The target was YciF, a protein from Verrucomicrobiota, and the sequence used here may represent a single domain of it.

Target sequence: MKLDTLQKLYTEELRDLYNAENQLLKALPKMAKAASSEELKNAFEKHLEQTKGHVERLEQVFEELGETRRVRHAVL

The site was almost entirely helical. It included nonpolar target residues such as L17, A20, L24, M31, L40, A43 and F44, along with H47, the basic K30 and the acidic E13, D16 and E39. The binder was a nanobody (VHH), whose binding loops are called CDR1, CDR2 and CDR3.

Starting nanobody: QVQLQESGGGLVQPGGSLRLSCAASGSTFRFYYMGWYRQAPGKQREPVAISFGSIILFYAEPVKGRFTISRDNAQNKVYLQMNSLKPEDTAVYYCWLFLIKNGTESWGQGTQVTVSS

In silico complex, binder last:
């Protein structure tokens, strides 16, 4: 298998993940606000902070690969 | 429509163990929370354990150290290993799934867990 084919598959997986992480950024604050218990609210807020970190890291990876990141409100 | 099917409930003595299982079917989905709620007679339904992929996000305080949530993501299943069961754990246990894409909750029919001498 050629190296550039593996890199293209890898890059497509990263773009899918980036789209999903951006959907989480939009959903998680609403879920935390609607949570029925403080423990559940805190779990969603923790996940939100992790998600922010994931987005920042992915943006750095795309910059290193020379790839334009695809930022969209994906209809999943 | 996501469909959830629980199994593994039953009657056990205090100190015993049970393993609950839940399978999700109905559509292809990538990003979802999955976990367990319970409802004791006369009480509100409460969260027990929640996961997202391999990340464990939540255990209710009364079950920490005794219950373990795990996932089989390839089969879209979630498990709840319940050890050192107490009469206070008696409840109907519901599988729960939340799709991030459109904010949709899905619930199983529930499985009865009864802890009694």
């Amino acid at each position: 298998m050629k190296l550039d084919t593996l890199q293209k598959l890898y890059t497509e997986e990263l773009r899918d993940l980036y789209n999903a992480e951006n959907q989480l950024l939009k959903a998680l604050p609403k879920m935390a606000k609607a949570a029925s218990s403080e423990e559940l609210k805190n779990a969603f807020e923790k996940h939100l902070e992790q998600t922010k970190g994931h987005v920042e890291r992915l943006e750095q990876v795309f910059e290193e690969l020379g790839e334009t990141r695809r930022v969209r409100h994906a209809v999943l | 429509q996501v469909q959830l099917q629980e199994s593994g409930g039953g009657l056990v003595q205090p100190g015993g163990s049970l393993r609950l299982s839940c399978a999700a079917s109905g559509s292809t989905f990538r990003f979802y929370y999955m976990g367990w709620y319970r409802q004791a007679p006369g009480k509100q339904r409460e969260p027990v354990a929640i996961s997202f992929g391999s990340i464990i996000l939540f255990y209710a305080e009364p079950v920490k150290g005794r219950f373990t949530i795990s996932r089989d993501n390839a089969q879209n299943k979630v498990y709840l290993q319940m050890n050192s069961l107490k009469p206070e754990d008696t409840a109907v246990y519901y599988c729960w799934l939340f799709l991030i894409k459109n904010g949709t909750e899905s619930w199983g029919q529930g499985t009865q867990v009864t802890v009694s001498s």

Residues are numbered sequentially along each chain, not by an antibody scheme. All structures and binding effects described here were computed, and none was measured. Each variant was made from the best design so far, called the current lead, and compared with it.

## Variant 1: G103→E

Predicted affinity increased with G103→E in CDR3. The glycine had made no steady contact, whereas the glutamate formed a salt bridge with target K30, a pairing of opposite charges that probably contributed to the gain. Elsewhere, binder R30 gained a salt bridge with target E13, binder F31 reached target L17, and binder K101 stopped packing against target L76. This variant became the current lead.

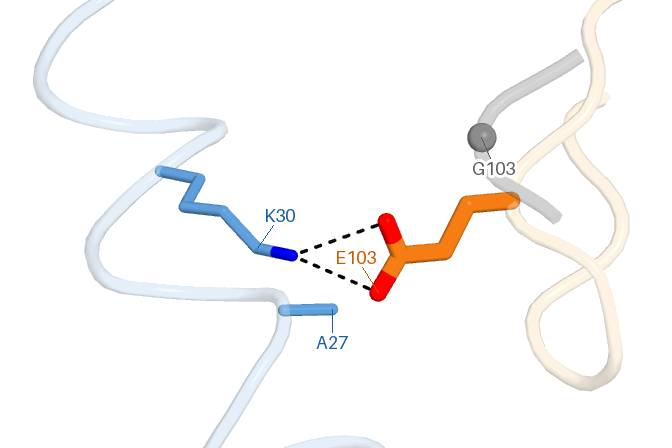
G103→E near target A27 and K30, with the old residue in gray, the new one in orange and target residues in blue. Here and below, any dashes link polar atoms that lie close in one sampled model; the text counts only contacts that most of the models share.

## Variant 2: F29→S

The CDR1 replacement F29→S was predicted to be neutral. Neither side chain touched the target consistently, which may be why so large a change in size and polarity mattered little. Binder R30 lost its salt bridge with target D16 at no evident cost. F29 was retained.

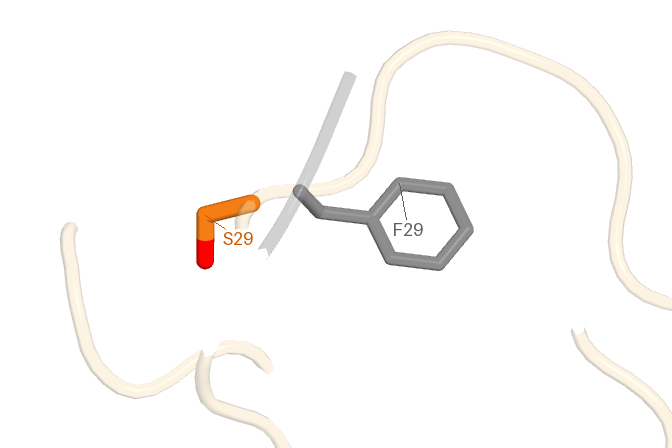
F29→S, with no target residue close enough to be drawn.

## Variant 3: W96→N

Computed binding went down with W96→N in CDR3. The tryptophan had only grazed target M31, and the asparagine made no steady contact, so the contacts explained little. The large ring may have supported the nanobody's own loop structure. The current lead kept W96.

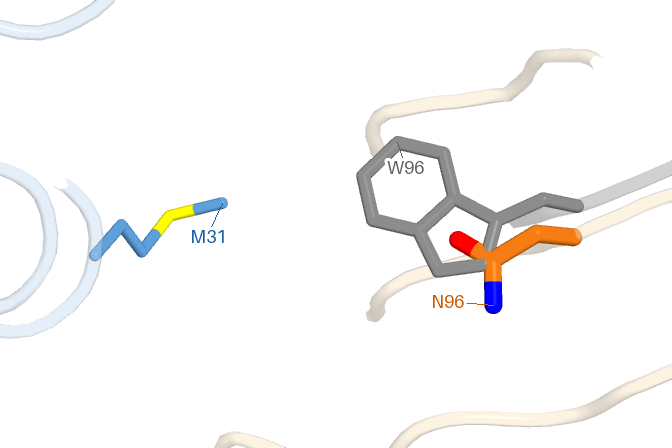
W96→N beside target M31.

## Variant 4: L57→K

L57→K in CDR2 left predicted affinity about the same. The leucine had rested against target H47, while the lysine found no lasting partner, and binder Y33 traded target L24 for L28. Leucine's contact therefore seemed to be worth little, or was offset by this shift. The replacement was not adopted.

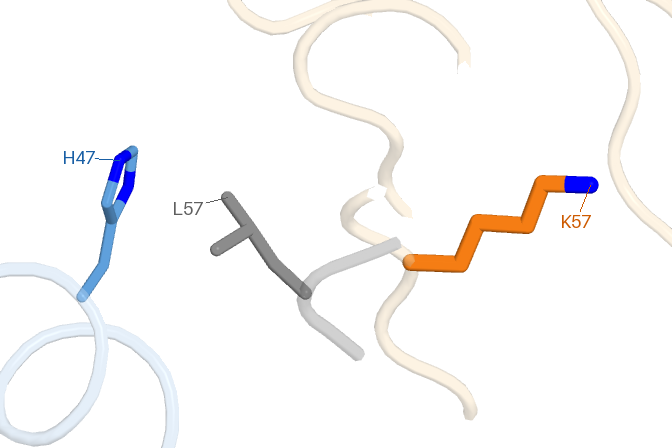
L57→K beside target H47.

## Variant 5: F98→L

The variant carrying F98→L in CDR3 was expected to be a weaker binder. Both side chains packed against target M31, although binder I100 lost contact with target Q23. Aromatic rings often pair well with methionine, and the smaller leucine may have covered it less fully. F98 stayed.

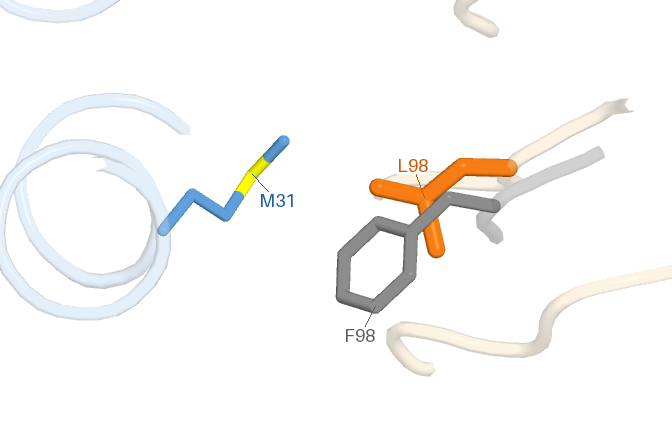
F98→L next to target M31.

## Variant 6: F52→Y

F52→Y in CDR2 was expected to enhance affinity. Tyrosine lay against target L24 and H47, just as phenylalanine had. Its added hydroxyl can suit a partly exposed position, but no new hydrogen bond to the target appeared, so the contacts left the gain unexplained. Y52 joined E103 in the current lead.

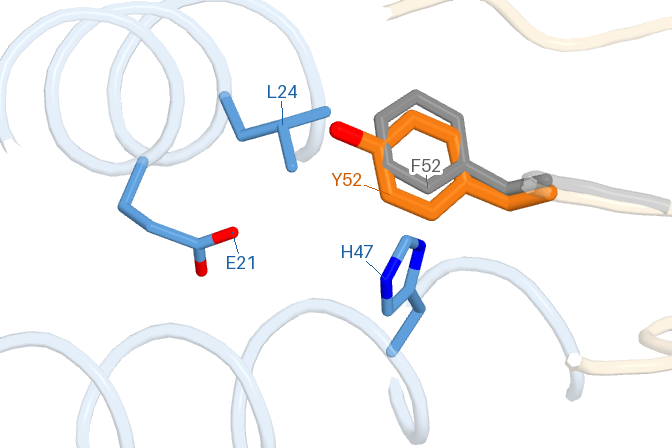
F52→Y among target E21, L24 and H47.

## Variant 7: F31→V

Predicted affinity decreased with F31→V in CDR1. The phenylalanine had spanned target D16, L17 and A20, whereas valine touched A20 and L24. The salt bridge from binder R30 to target E13 also disappeared, as did the packing of binder Y33 against target L24 and binder P47 against target L40, though binder I100 gained target A27. Valine was probably too short to cover the same stretch of helix, and F31 was kept.

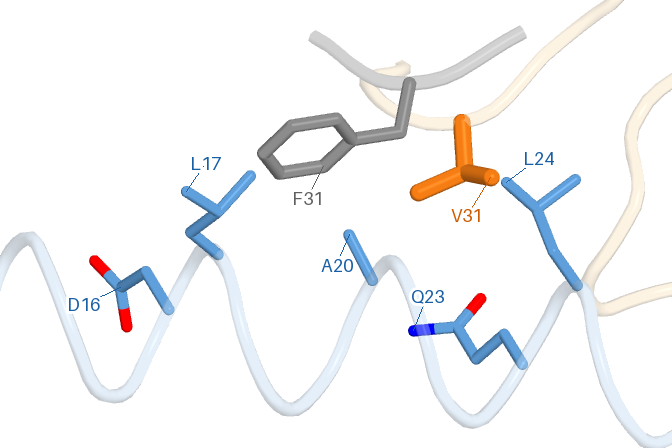
F31→V with target D16, L17, A20, Q23 and L24.

## Variant 8: F31→I

At the same position, F31→I was predicted to be deleterious. Isoleucine met target A20 and Q23 but, like valine, missed D16 and L17. Contact with target A27 passed from binder E103 to binder I100. Hydrophobic character alone was apparently insufficient here, which suggested a role for the reach and flat face of the ring. The current lead was unchanged.

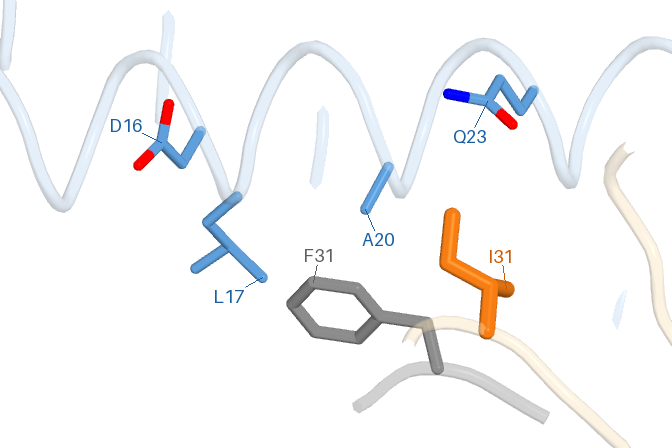
F31→I with target D16, L17, A20 and Q23.

## Variant 9: F58→W

With F58→W in CDR2, computed binding went down sharply. Tryptophan kept phenylalanine's contacts with target E39, L40 and A43, while binder K64 lost a salt bridge with target E39. These changes hardly accounted for so large a drop. One possibility was that the bulkier ring fitted poorly, since touching the same residues does not guarantee matching their shape. The variant was discarded.

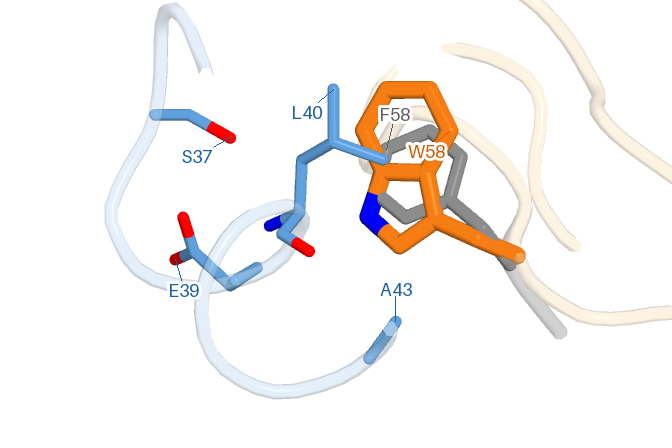
F58→W near target S37, E39, L40 and A43.

## Variant 10: Y33→F

Y33→F in CDR1 made little difference to computed binding. The tyrosine had packed against target L24, M31, F44 and H47 and formed a hydrogen bond to H47. Phenylalanine, lacking the hydroxyl, settled against target L24, A27, L28 and M31.

Its neighbors adjusted too. Binder Y52 left target H47 and gained a hydrogen bond to the backbone of target A20, binder F31 exchanged target L17 for N19 and Q23, and binder R30 lost target E13. Gains and losses seemed to cancel, and the current lead kept Y33.

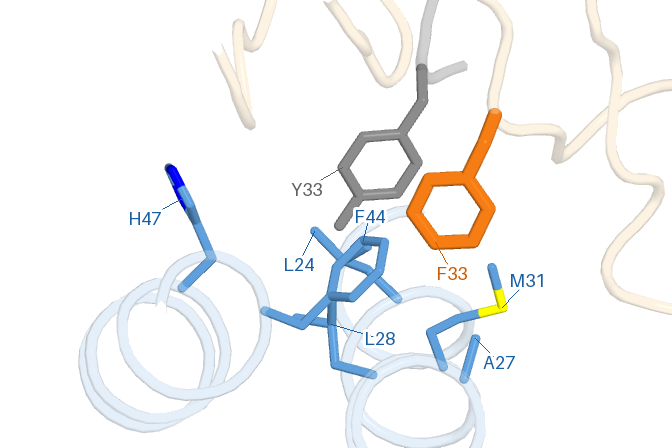
Y33→F among target L24, A27, L28, M31, F44 and H47.

## Variant 11: L57→I

The CDR2 replacement L57→I was predicted to be beneficial. Leucine had touched only target H47, but isoleucine also reached A43 and F44. The two side chains are the same size, so branching closer to the backbone probably gave a better fit to this helix. That reading also suited the neutral lysine variant, as leucine may have had little to lose. I57 was carried forward.

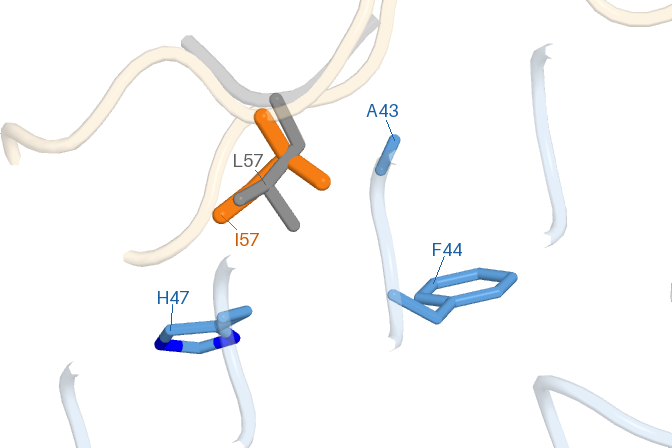
L57→I beside target A43, F44 and H47.

## Variant 12: F31→V

Tried with I57 now in place, F31→V was again expected to reduce affinity. Valine retained target A20 but lost D16 and L17. As before, binder I100 gained target A27 and binder P47 lost target L40. This time the salt bridges of binder R30 survived, which pointed more firmly to lost packing as the cause. F31 remained.

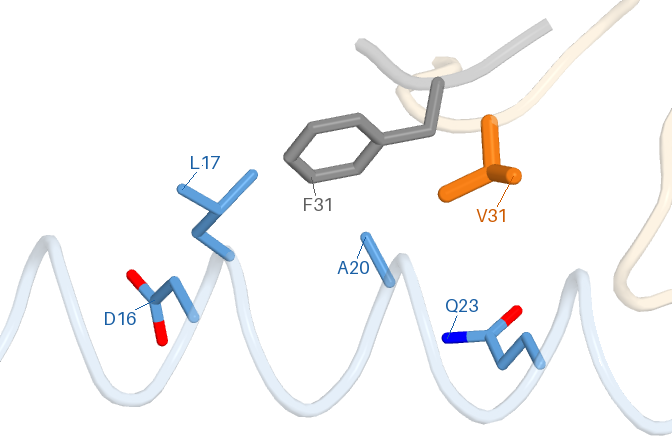
F31→V near target D16, L17, A20 and Q23.

## Variant 13: F58→K

Predicted affinity decreased greatly with F58→K in CDR2. The variant could not be placed reliably on the target, so its contacts were unknown. Although target E39 offered an opposite charge nearby, a flexible lysine was probably a poor substitute for a ring lying against target L40 and A43. The replacement was rejected.

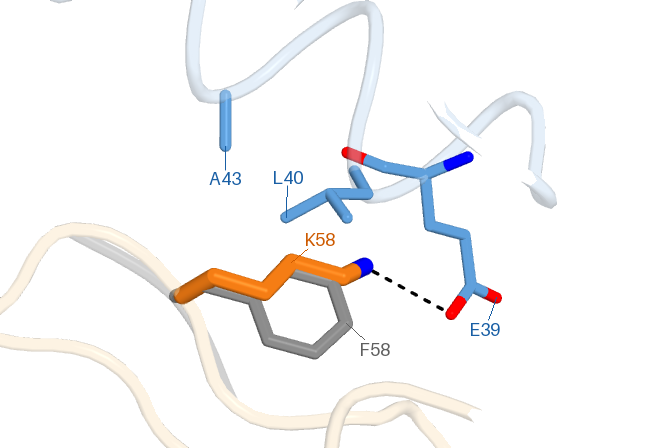
F58→K with target E39, L40 and A43.

## Variant 14: Y33→R

Y33→R in CDR1 was predicted to be strongly deleterious. No dependable model of the complex emerged. Tyrosine had occupied a largely nonpolar patch formed by target L24, M31, F44 and H47, where burying a charge would probably be costly. Since phenylalanine had been tolerated, the uncharged ring seemed more important than the hydroxyl. Y33 stayed in the current lead.

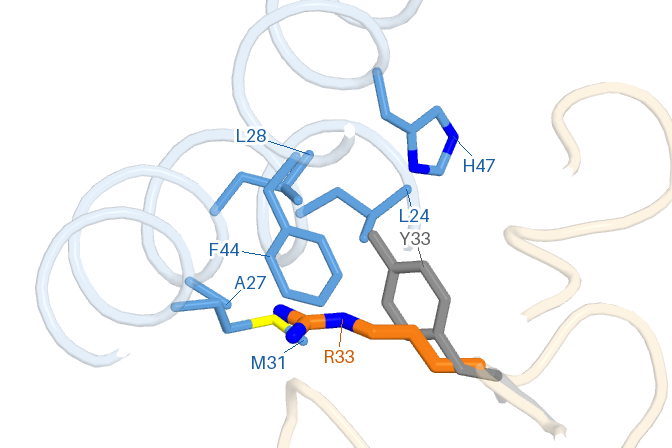
Y33→R laid onto the earlier design's pose, with target L24, A27, L28, M31, F44 and H47.

## Variant 15: F58→N

The F58→N variant was expected to be a much weaker binder. At this CDR2 position, the small polar asparagine kept target A43 but lost E39 and L40. Together with the tryptophan and lysine results, this suggested that the position needed both the size and the nonpolar surface of phenylalanine. F58 was retained.

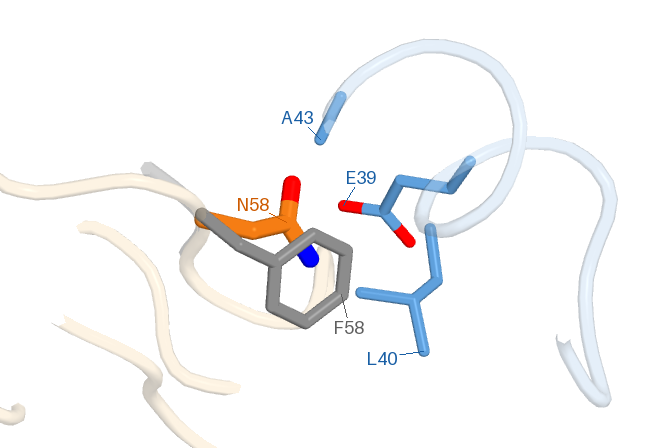
F58→N beside target E39, L40 and A43.

## Variant 16: R30→L

Computed binding went down with R30→L in CDR1. Arginine had formed salt bridges with target E13 and D16, whereas leucine made no lasting contact. A long, positively charged side chain suits acidic residues lying a helical turn apart, and losing that pairing was the likely cause. The current lead kept R30.

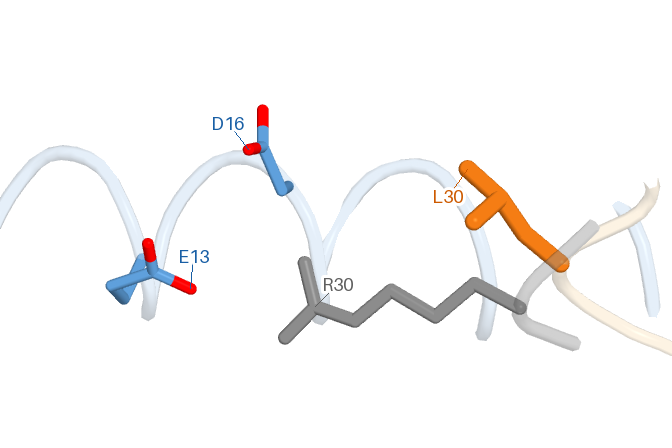
R30→L near target E13 and D16.

## Variant 17: I100→Y

With I100→Y in CDR3, predicted affinity increased. Tyrosine preserved isoleucine's packing against target Q23 and L24, extended it to A27, and formed a hydrogen bond to the backbone of target A20. Binder K101 also gained contact with target Q23. A broad ring with a polar tip appeared to suit this helix surface, and the variant became the current lead.

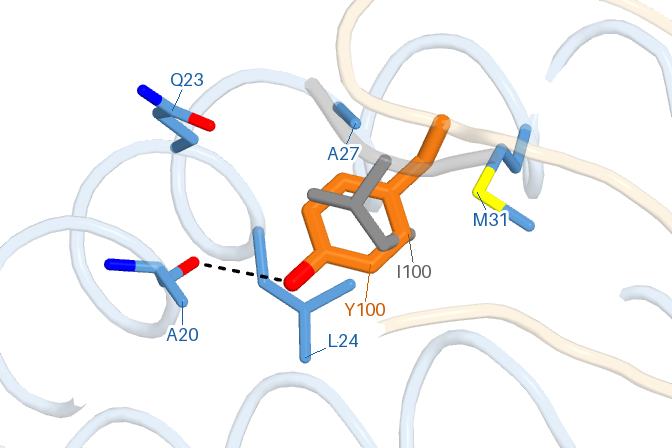
I100→Y among target A20, Q23, L24, A27 and M31.

## The resulting design and its lessons

The best design overall was variant 17, which carried F52→Y + L57→I + I100→Y + G103→E. Its interface was modelled with confidence, and it was expected to be a much stronger binder than the starting nanobody.

Final nanobody: QVQLQESGGGLVQPGGSLRLSCAASGSTFRFYYMGWYRQAPGKQREPVAISYGSIIIFYAEPVKGRFTISRDNAQNKVYLQMNSLKPEDTAVYYCWLFLYKNETESWGQGTQVTVSS

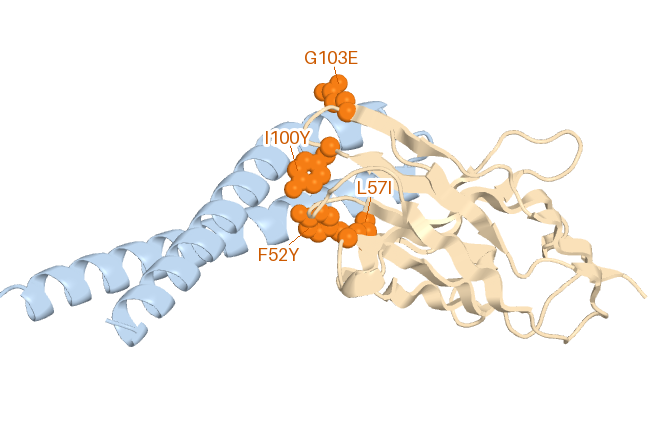
The whole final complex, with the target in pale blue, the binder in pale orange and side chains that differ from the start as orange spheres.

The predictions favored a binder that covered the target's nonpolar helical surface with aromatic rings. Binder F58, against target E39, L40 and A43, tolerated none of the replacements tried. Binder position 33 accepted tyrosine or phenylalanine over target L24 and M31. Phenylalanine was preferred to smaller aliphatic residues at binder position 31, against target L17 and A20, and at position 98, against target M31. Tyrosine was favored at binder positions 52 and 100, both touching target L24, and isoleucine at position 57, against target A43, F44 and H47.

Around this core, the predictions favored complementary charges, with binder R30 facing target E13 and D16 and binder E103 facing target K30. They argued against shrinking the binder's rings at positions 31, 96 and 98 or removing the charge at 30. Above all, they disfavored arginine at 33 and a bulkier, charged or small polar side chain at 58.